Researcher: What stands out most at this site?

Modeller: A glutamate on a surface helix. It is an acidic anchor, and the heavy chain's second loop gathers around it. The target is a DUF1330 domain-containing protein from Pseudomonadota, and the binder is an antibody Fv. Every verdict on binding here comes from a computed interface score, and the structures are modelled too; nothing is measured.

Researcher: Here are the sequences, numbered straight along each chain. H: and L: mark the binder's heavy and light chains; residues without a prefix belong to the target.

Target: MTAYLIVYRETPVTDPEAIAEYSRRNQENAPASQAQFSVVPRVVYGKAEGLEGPTPDGVVMLEFPTVEAARGWYESEAYQQAIPFRLKAAKWRVVLVEGLG

Starting binder, the first parent sequence: VH: QVQLVESGGGVVQPGRSLRLSCASSGFTFSSSYMHWVRQPPGKGLEWVAFILSKSSKKYYSDSVKGRFTISRDNSKNTVYLQMNSLRAEDTALYYCARGTDYGFWFKLIDYWGQGTLVTVSS VL: EIVLTQSPSSLSASVQDRVTITCRASQVISFFLAWFQQKPGKAPKLLIYAASFLQSGVPSRFRGSGSGTDFTLTISSLQPEDFATYYCQQNLNDRYTFGGGTKVDIK

Folding the sequences together gives this model.
């Protein structure tokens, strides 16, 4: 079952240097992550409209071939080491959701 | 509404120094990355340097490392390029550009100034 | 250093033609590639980021594709305002590089 990892940045970035370190780590790790987990970006900060409730400051959606791949990526040592920088920089909501196929 | 205005270009002899400035408005300068990108006459684009929002990290292309210094003054919304030991191959139109980092994966160069011409000739 | 090789270096095309420009990276850069358009005497303009995502305000006739090392910019129906030079640019790391450019001229 295809899986999606949806990241909502609920507030503006308040620590630009922390978010820069997070971005640096994720970009440098992306070739290995793509090879191991088959990650495909589907939304990368496209213009968002809050139809109900507050509009998040940004949205990223990543597609994976399986829930296992999505969870494996999220739980990977490389990504887990990057998370503290992300958490320092803004407020977030991250969901893993199973798709239809 | 984003504006980037470069200044300080001119004609200089090899071995001399020049300081470029880029004044900005229309965005929160203290939260953005700033780049210098150059284009020799009739040639393609060459990235030169960039600087993080609080100057904690600076990055340079191999062609300018050790000779050029990028800096910023967030109180003046201005980024600078100090160019030392100039060579003929540094002759180019120098663009100031804003890097977008909404945090997350994609550092982009999304707004550019009009450039300032630097000519290095004997 | 990540080297980007664009091809062709120049091409001539007619209005309404389909135009394809390629960019090859010297190492795997996943999807961390951008495309810029530059008209004579003007600053570059961002068209595509993340290999395939269209920047706001860019016409849908522009499409980016590819991942890994091989990338393509396609203009599905060339318009008079599309005659320009196109550059790819990698942003995998903090040592950015540009391709050599592809000049698109009117036939």
């Amino acid at each position: 079952m295809t899986a999606y990892l949806i990241v909502y940045r609920e507030t503006p970035v308040t620590d630009p240097e922390a978010i820069a370190e997070y971005s640096r780590r994720n970009q440098e790790n992306a070739p290995a992550s793509q090879a191991q987990f088959s990650v495909v970006p589907r939304v990368v900060y496209g213009k968002a409209e809050g139809l109900e409730g507050p509009t998040p400051d940004g949205v990223v959606m990543l597609e994976f071939p399986t829930v296992e791949a999505a969870r494996g990526w999220y739980e990977s040592e490389a990504y887990q080491q990057a998370i503290p920088f992300r958490l320092k920089a803004a407020k977030w909501r991250v969901v893993l959701v199973e798709g239809l196929g | 509404q984003v504006q980037l205005v470069e200044s300080g270009g001119g004609v200089v002899q090899p071995g001399r120094s020049l300081r470029l400035s880029c004044a900005s408005s229309g965005f929160t300068f203290s939260s953005s990355y700033m780049h210098w990108v150059r284009q020799p006459p009739g040639k393609g684009l060459e990235w030169v340097a960039f600087i993080l929002s609080k100057s904690s990290k600076k990055y340079y292309s191999d062609s300018v490392k050790g000779r050029f210094t990028i800096s910023r003054d967030n109180s003046k919304n201005t980024v600078y390029l100090q160019m030392n030991s100039l060579r003929a191959e540094d002759t180019a139109l120098y663009y100031c550009a804003r890097g977008t980092d909404y945090g997350f994966w994609f550092k982009l160069i999304d707004y550019w100034g009009q450039g300032t011409l630097v000519t290095v000739s004997s | 250093e990540i080297v980007l090789t664009q091809s062709p270096s120049s091409l001539s095309a007619s209005v309404q033609d389909r135009v394809t420009i390629t960019c090859r990276a010297s190492q795997v850069i996943s999807f961390f590639l951008a495309w810029f358009q530059q008209k004579p005497g003007k600053a570059p303009k961002l068209l595509i980021y993340a290999a395939s995502f269209l920047q706001s305000g860019v016409p849908s006739r522009f499409r980016g594709s590819g991942s890994g090392t091989d990338f393509t910019l396609t203009i599905s129906s060339l318009q008079p305002e599309d005659f320009a030079t196109y550059y790819c640019q990698q942003n995998l790391n903090d040592r950015y590089t540009f391709g050599g450019g592809t000049k698109v001229d009117i036939k």

Modeller: The glutamate is Glu17. In the starting model, H:Ser53, H:Lys54 and H:Ser56 hydrogen-bond to it, and H:Lys57 forms a salt bridge with Glu21. The third heavy loop and the light chain cover the rest of the site.

Researcher: Take H:serine 53 to aspartate, H:glycine 103 to arginine and L:aspartate 94 to glutamate. H:Ser53 bonds to Glu17, H:Gly103 grazes Arg9 and Tyr45, and L:Asp94 skims Arg24. Had the designers chosen these, would the binder have held on more firmly?

Modeller: No, far less firmly, by prediction. The model finds no placement it trusts, so there are no new contacts to read. A likely problem is like charge: aspartate beside Glu17, arginine beside Arg9.

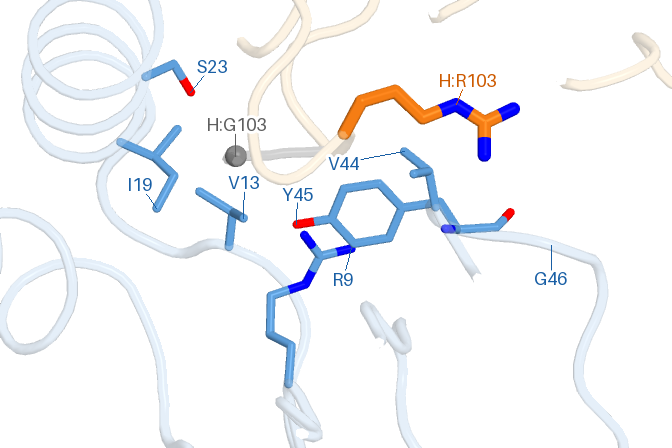
H:glycine 103 to arginine, laid onto the earlier design's pose, near Arg9, Val44 and Tyr45; old side chain gray, new one orange, target blue. Dashes in these pictures mark polar contacts in a single prediction; only those that persist from model to model count as bonds in the text.

Researcher: From the same parent sequence, classify the effect on affinity of H:serine 56 to phenylalanine, H:tyrosine 102 to tryptophan and L:phenylalanine 53 to valine. H:Ser56 bonds to Glu17, H:Tyr102 in the third loop packs against Tyr45, and L:Phe53 in the second light loop brushes Val44.

Modeller: Detrimental, the prediction says. H:Trp102 still stacks up against Tyr45, and L:Val53 still only brushes Val44. But H:Phe56 makes no lasting contact, H:Leu52 comes away from Glu17 and Ala20, and the H:Lys57 salt bridge goes. Phenylalanine's side chain cannot hydrogen-bond to Glu17, which probably contributes.

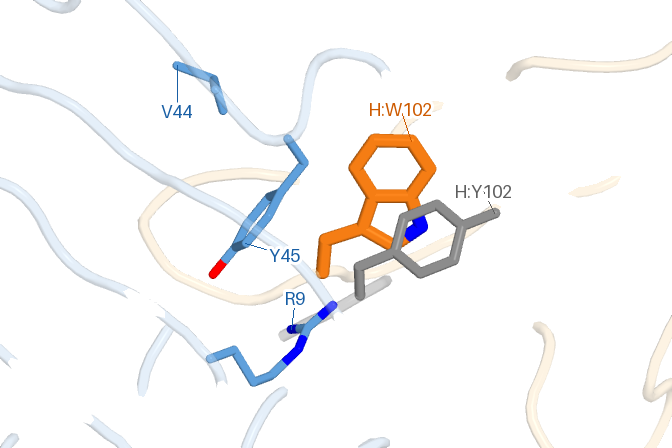
H:tyrosine 102 to tryptophan, near Arg9, Val44 and Tyr45.

Researcher: Next, H:lysine 54 to asparagine, with L:phenylalanine 31 to leucine and L:phenylalanine 32 to methionine in the first light loop. H:Lys54 lies along Glu17, L:Phe31 covers Pro41, and L:Phe32 covers Gln27 and Ala30. Is this mutant a weaker or stronger partner?

Modeller: Weaker, it appears from the model. H:Asn54 only grazes Glu17, H:Ser53 loses its bonds there, and H:Lys57 lets go of Glu21. L:Leu31 keeps Pro41, while L:Met32 keeps only Gln27. Asparagine is shorter than lysine and uncharged, so it plausibly offers acidic Glu17 less.

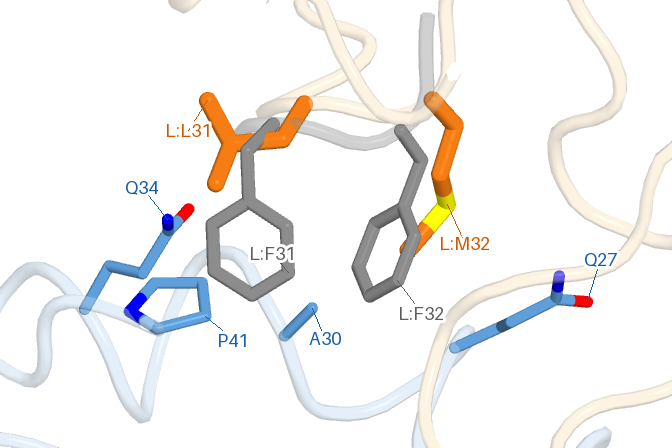
L:phenylalanine 32 to methionine and L:phenylalanine 31 to leucine, near Gln27, Ala30, Gln34 and Pro41.

Researcher: Now H:serine 31 to methionine, H:phenylalanine 104 to glycine and H:lysine 107 to glutamate. H:Ser31, in the first loop, just reaches Pro16. H:Phe104 sits among Val7, Tyr22, Tyr45, Val60, Arg86 and Trp92. H:Lys107 bonds to Ala20's backbone. Does this make the association less stable?

Modeller: No, it is predicted to become more stable, so all three swaps carry forward into a new parent sequence. H:Met31 packs against Thr14 and Pro16, and H:Tyr33 and H:Ser53 now reach Pro16 too. H:Gly104 keeps only a backbone bond, to Asn26, and H:Glu107 touches nothing steadily. Methionine's larger, greasier side chain may help at Pro16. Why giving up H:Phe104's many contacts should do no harm, the contacts don't explain.

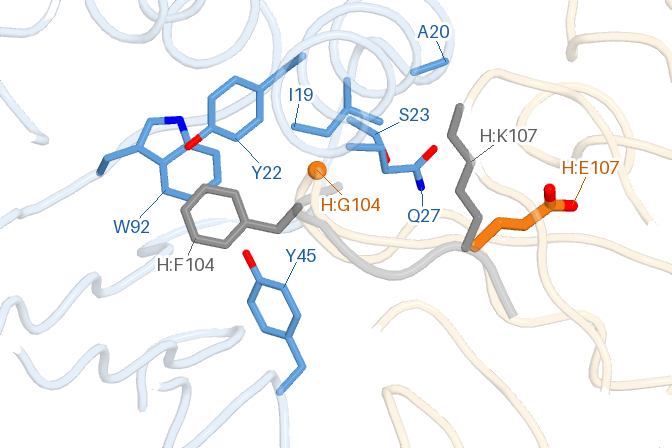
H:phenylalanine 104 to glycine and H:lysine 107 to glutamate, near Ala20, Tyr22, Ser23, Tyr45 and Trp92.

Researcher: On that parent, consider H:leucine 52 to phenylalanine, H:glycine 104 to serine and L:phenylalanine 31 to isoleucine. H:Leu52 rests on Glu17 and Ala20, H:Gly104 has its backbone bond to Asn26, and L:Phe31 covers Pro41. I'd welcome your opinion: affinity up or down?

Modeller: Down, and by a wide margin, in the prediction. The modelled complex is too uncertain to show what replaces those contacts. Losing the aromatic ring over Pro41 may be part of the cost.

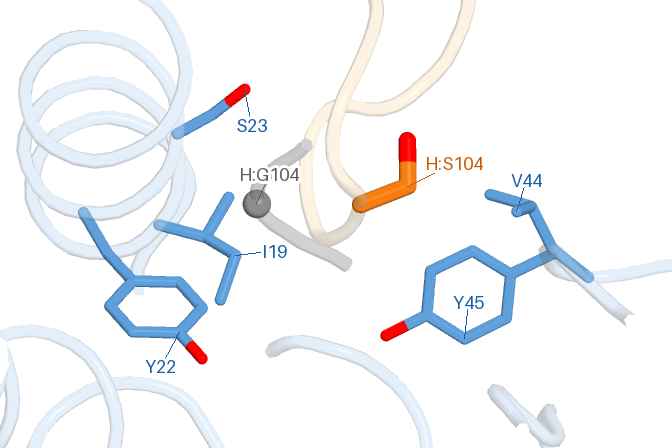
H:glycine 104 to serine, near Ile19, Tyr22, Ser23, Val44 and Tyr45.

Researcher: What about H:tryptophan 105 to glutamine, with L:phenylalanine 31 and L:phenylalanine 32 both to isoleucine? H:Trp105 packs among Asn26, Leu62 and Trp73; the two phenylalanines cover Pro41, Gln27 and Ala30. Would this binder hold on more firmly?

Modeller: No, much less firmly, as computed. Again no pose can be relied on. Polar glutamine is probably a poor stand-in for tryptophan beside Leu62 and Trp73.

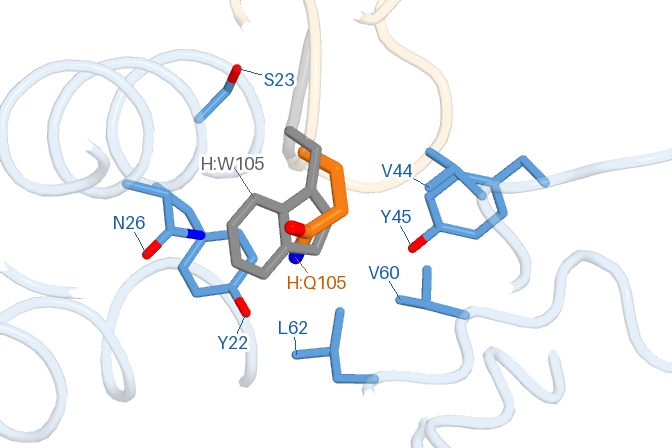
H:tryptophan 105 to glutamine, near Asn26, Val44, Tyr45, Val60 and Leu62.

Researcher: Classify H:serine 53 to asparagine, H:serine 56 to arginine and L:leucine 92 to asparagine. In the parent sequence H:Ser53 packs on Pro16, H:Ser56 bonds to Glu17 through backbone and side chain, and L:Leu92, in the third light loop, leans on Gln27.

Modeller: Detrimental, by prediction. H:Asn53 stays on Pro16 and H:Arg56 gains a salt bridge with Glu17, but H:Lys57 loses its own with Glu21. L:Asn92 merely skims Gln27. The likely reading is that one salt bridge is traded for another, with no net gain in charge pairing.

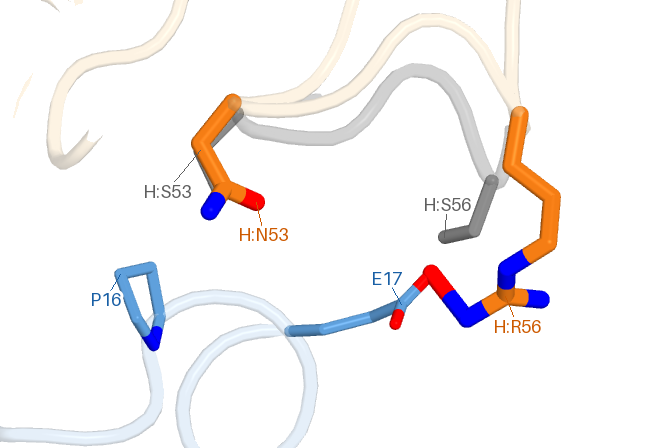
H:serine 53 to asparagine and H:serine 56 to arginine, near Pro16 and Glu17.

Researcher: Then H:methionine 31 back to serine, H:tyrosine 33 to arginine and L:phenylalanine 53 to lysine. H:Met31 packs on Thr14 and Pro16, H:Tyr33 packs on Pro16 and bonds to its backbone, and L:Phe53 covers Arg42, Val43 and Val44. Weaker or stronger?

Modeller: Far weaker, it appears from the prediction. H:Ser31 hardly reaches Pro16, H:Arg33 only grazes Ala20, and L:Lys53 holds nothing steadily. H:Ser53 also leaves Pro16. Lysine near Arg42 sets like charges together, a plausible part of the loss.

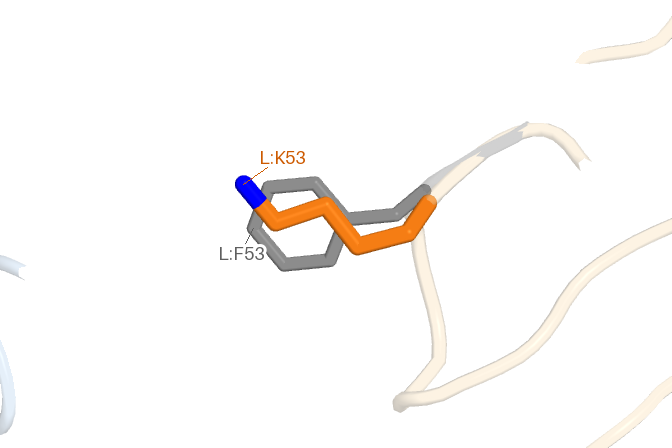
L:phenylalanine 53 to lysine, with the old binder laid onto the new pose; no target residue is close enough to be drawn.

Researcher: Does combining H:serine 55 to proline, H:aspartate 101 to glycine and L:asparagine 91 to tyrosine make the association less stable? H:Ser55 has a backbone bond to Glu17, H:Asp101 packs on Ile19 and bonds to Ser23, and L:Asn91 is just within reach of Gln27.

Modeller: Yes, far less stable, in the model's estimate. L:Tyr91 gains a backbone bond to Gln27, but H:Pro55 and H:Gly101 make no lasting contact. H:Tyr33 leaves Pro16, and H:Leu52 and H:Lys54 lose hold of Glu17. Glycine has no side chain to replace aspartate's, which may matter.

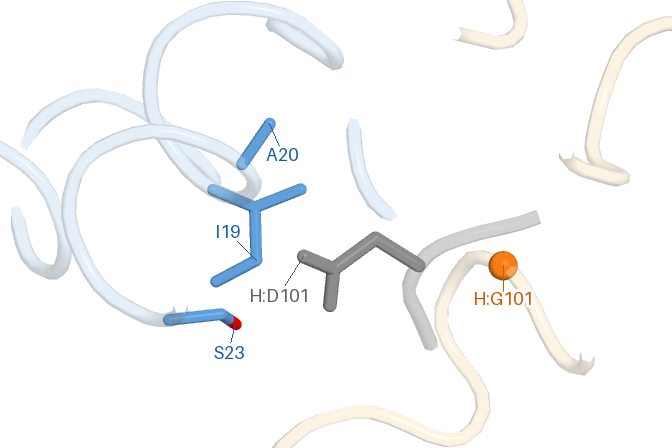
H:aspartate 101 to glycine, near Ile19, Ala20 and Ser23.

Researcher: Your opinion on H:serine 53 to phenylalanine, L:phenylalanine 53 to tryptophan and L:leucine 92 to glutamate? The old residues pack on Pro16, on Arg42 to Val44, and on Gln27. Up or down?

Modeller: Down, steeply, by prediction. No trustworthy arrangement emerges. Phenylalanine is much bulkier than serine and may crowd the space by Pro16.

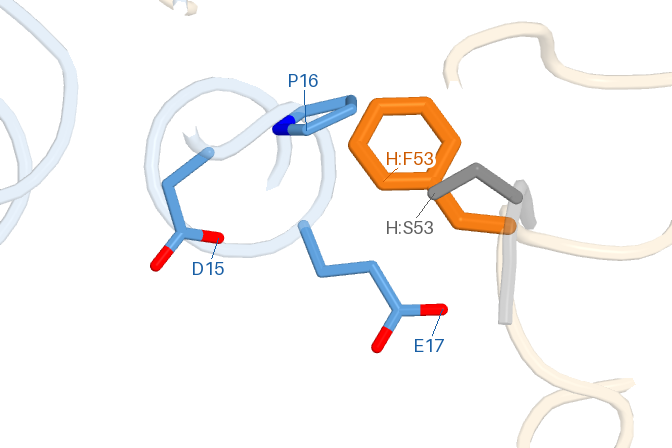
H:serine 53 to phenylalanine, laid onto the earlier design's pose, near Asp15, Pro16 and Glu17.

Researcher: Had the choice been H:tyrosine 33 to tryptophan, H:tryptophan 105 to tyrosine and L:phenylalanine 53 to histidine, would the grip be firmer? These sit at Pro16, at Asn26, Leu62 and Trp73, and at Arg42 to Val44.

Modeller: No, far less firm, the prediction says, and the pose is once more unresolved. Tyrosine is smaller and more polar than tryptophan, so it may fill the space by Leu62 less well.

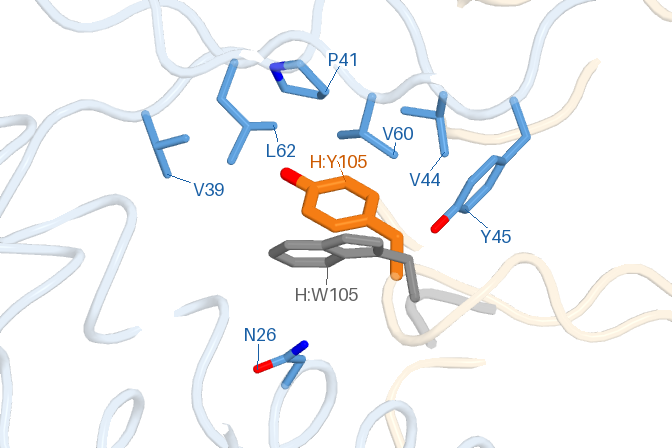
H:tryptophan 105 to tyrosine, near Asn26, Val44, Tyr45, Val60 and Leu62.

Researcher: Classify H:leucine 52 to arginine, L:leucine 92 to phenylalanine and L:aspartate 94 to arginine. H:Leu52 packs on Glu17 and Ala20, L:Leu92 on Gln27, and L:Asp94 on Arg24.

Modeller: Neutral, as predicted, so the parent sequence stays. H:Arg52 forms a salt bridge with Glu17 and keeps Ala20, L:Phe92 moves to Pro31, and L:Arg94 bonds to Gln27. Against that, H:Lys57 loses Glu21 and H:Tyr33 loses Pro16. The gained and lost salt bridges may roughly cancel.

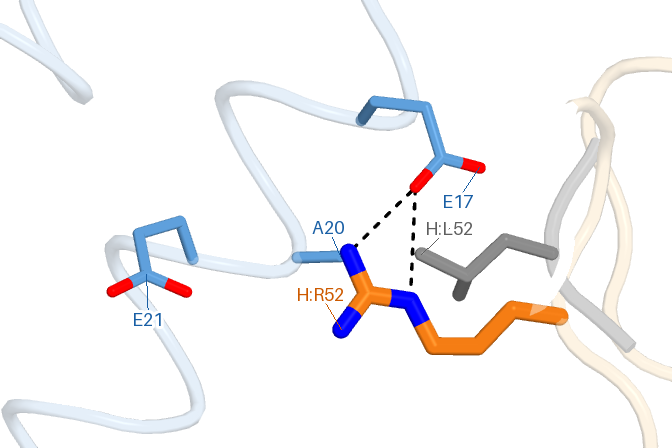
H:leucine 52 to arginine, near Glu17, Ala20 and Glu21.

Researcher: Next, H:phenylalanine 106 to threonine, H:leucine 108 to glutamate and L:phenylalanine 31 to tryptophan. H:Phe106 packs on Val44, H:Leu108 touches nothing steadily, and L:Phe31 covers Pro41. Weaker or stronger?

Modeller: Stronger, it appears from the prediction, and these three swaps join the parent sequence. L:Trp31 spreads over Ala30, Gln34, Val39 and Pro41. H:Thr106 scarcely meets the target and H:Glu108 doesn't, while H:Trp105 picks up Val44 and H:Asp101 trades Ser23 for a salt bridge with Arg9. Tryptophan's larger aromatic surface is a likely contributor, though nothing isolates it.

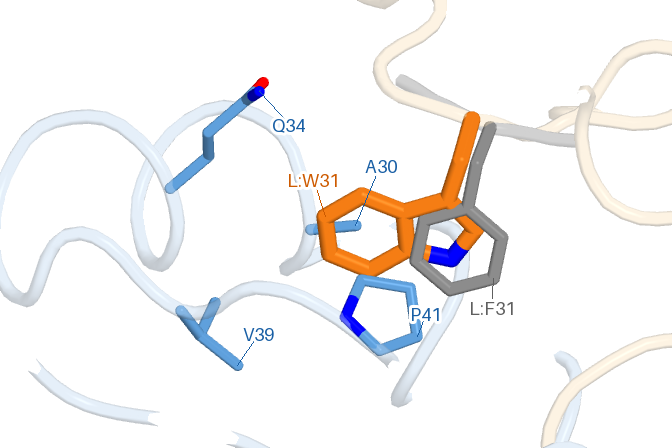
L:phenylalanine 31 to tryptophan, near Ala30, Gln34, Val39 and Pro41.

Researcher: On this parent, does H:serine 53 to phenylalanine, with H:tyrosine 102 to tryptophan and H:tryptophan 105 to aspartate, make the association less stable? The old residues pack on Pro16, on Tyr45, and on Asn26, Val44, Leu62 and Trp73.

Modeller: Yes, far less stable, by prediction, with no dependable pose. Small, charged aspartate is probably a poor match for Val44, Leu62 and Trp73.

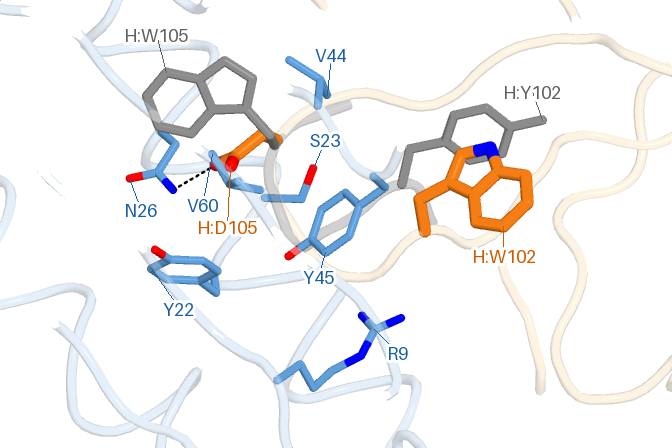
H:tryptophan 105 to aspartate and H:tyrosine 102 to tryptophan, near Arg9, Asn26, Val44, Tyr45 and Val60.

Researcher: And H:tyrosine 102 to glycine, H:threonine 106 back to phenylalanine and L:tyrosine 49 to isoleucine? H:Tyr102 packs on Tyr45, H:Thr106 is barely in touch, and L:Tyr49, a framework residue, packs on Val44 and bonds to its backbone. Up or down?

Modeller: Down, the model predicts. H:Phe106 regains Val44, but H:Gly102 touches nothing steadily and L:Ile49 only brushes Val44. Isoleucine has no hydroxyl with which to keep the old hydrogen bond, a plausible cost.

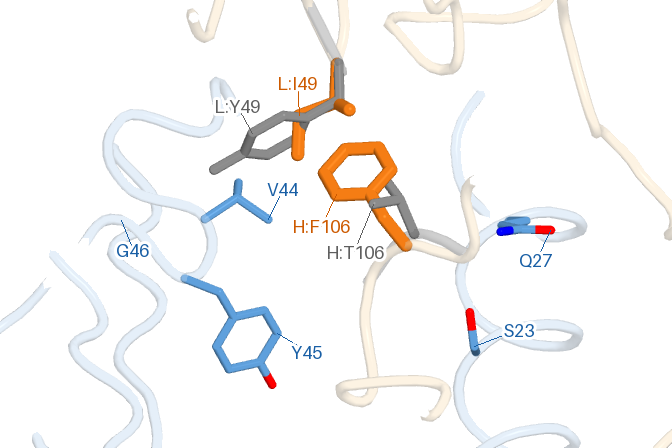
L:tyrosine 49 to isoleucine and H:threonine 106 to phenylalanine, near Ser23, Gln27, Val44 and Tyr45.

Researcher: So which sequence stands best overall?

Modeller: The parent sequence just used, with H:Met31, H:Gly104, H:Thr106, H:Glu107, H:Glu108 and L:Trp31. It is predicted to bind far better than the start.

Final binder: VH: QVQLVESGGGVVQPGRSLRLSCASSGFTFSMSYMHWVRQPPGKGLEWVAFILSKSSKKYYSDSVKGRFTISRDNSKNTVYLQMNSLRAEDTALYYCARGTDYGGWTEEIDYWGQGTLVTVSS VL: EIVLTQSPSSLSASVQDRVTITCRASQVISWFLAWFQQKPGKAPKLLIYAASFLQSGVPSRFRGSGSGTDFTLTISSLQPEDFATYYCQQNLNDRYTFGGGTKVDIK

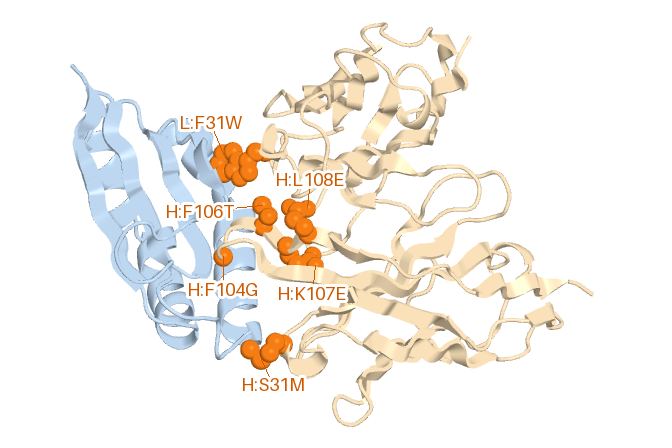
The whole final complex, target pale blue and binder pale orange, with the side chains that differ from the start as orange spheres.

Researcher: What does this target want from a binder?

Modeller: The predictions favor three areas of contact. Around Pro16, Glu17 and Glu21, they favor methionine at H:31, tyrosine at H:33, small serines at H:53 and H:56, and lysines at H:54 and H:57. Aspartate, asparagine and phenylalanine at H:53 all appear in poorer mutants. H:52 tolerates leucine or, in one neutral combination, arginine.

In the middle, they favor tryptophan at H:105 by Val44, Leu62 and Trp73; glutamine, tyrosine and aspartate there all coincide with large losses. Tyrosine at H:102 suits Tyr45, and aspartate at H:101 can pair with Arg9.

On the light side, they favor a broad aromatic at L:31 over Pro41, tyrosine at L:49 and phenylalanine at L:53. Leucine or isoleucine at L:31 accompanies losses, as does every replacement tried at L:53.

Avoid adding acid beside Glu17 or base beside Arg9 and Arg42. More contact isn't automatically better, either: phenylalanines at H:104 and H:106 leave in the improved mutants. Since swaps always come in threes, these are leanings about combinations, not proof for any single residue.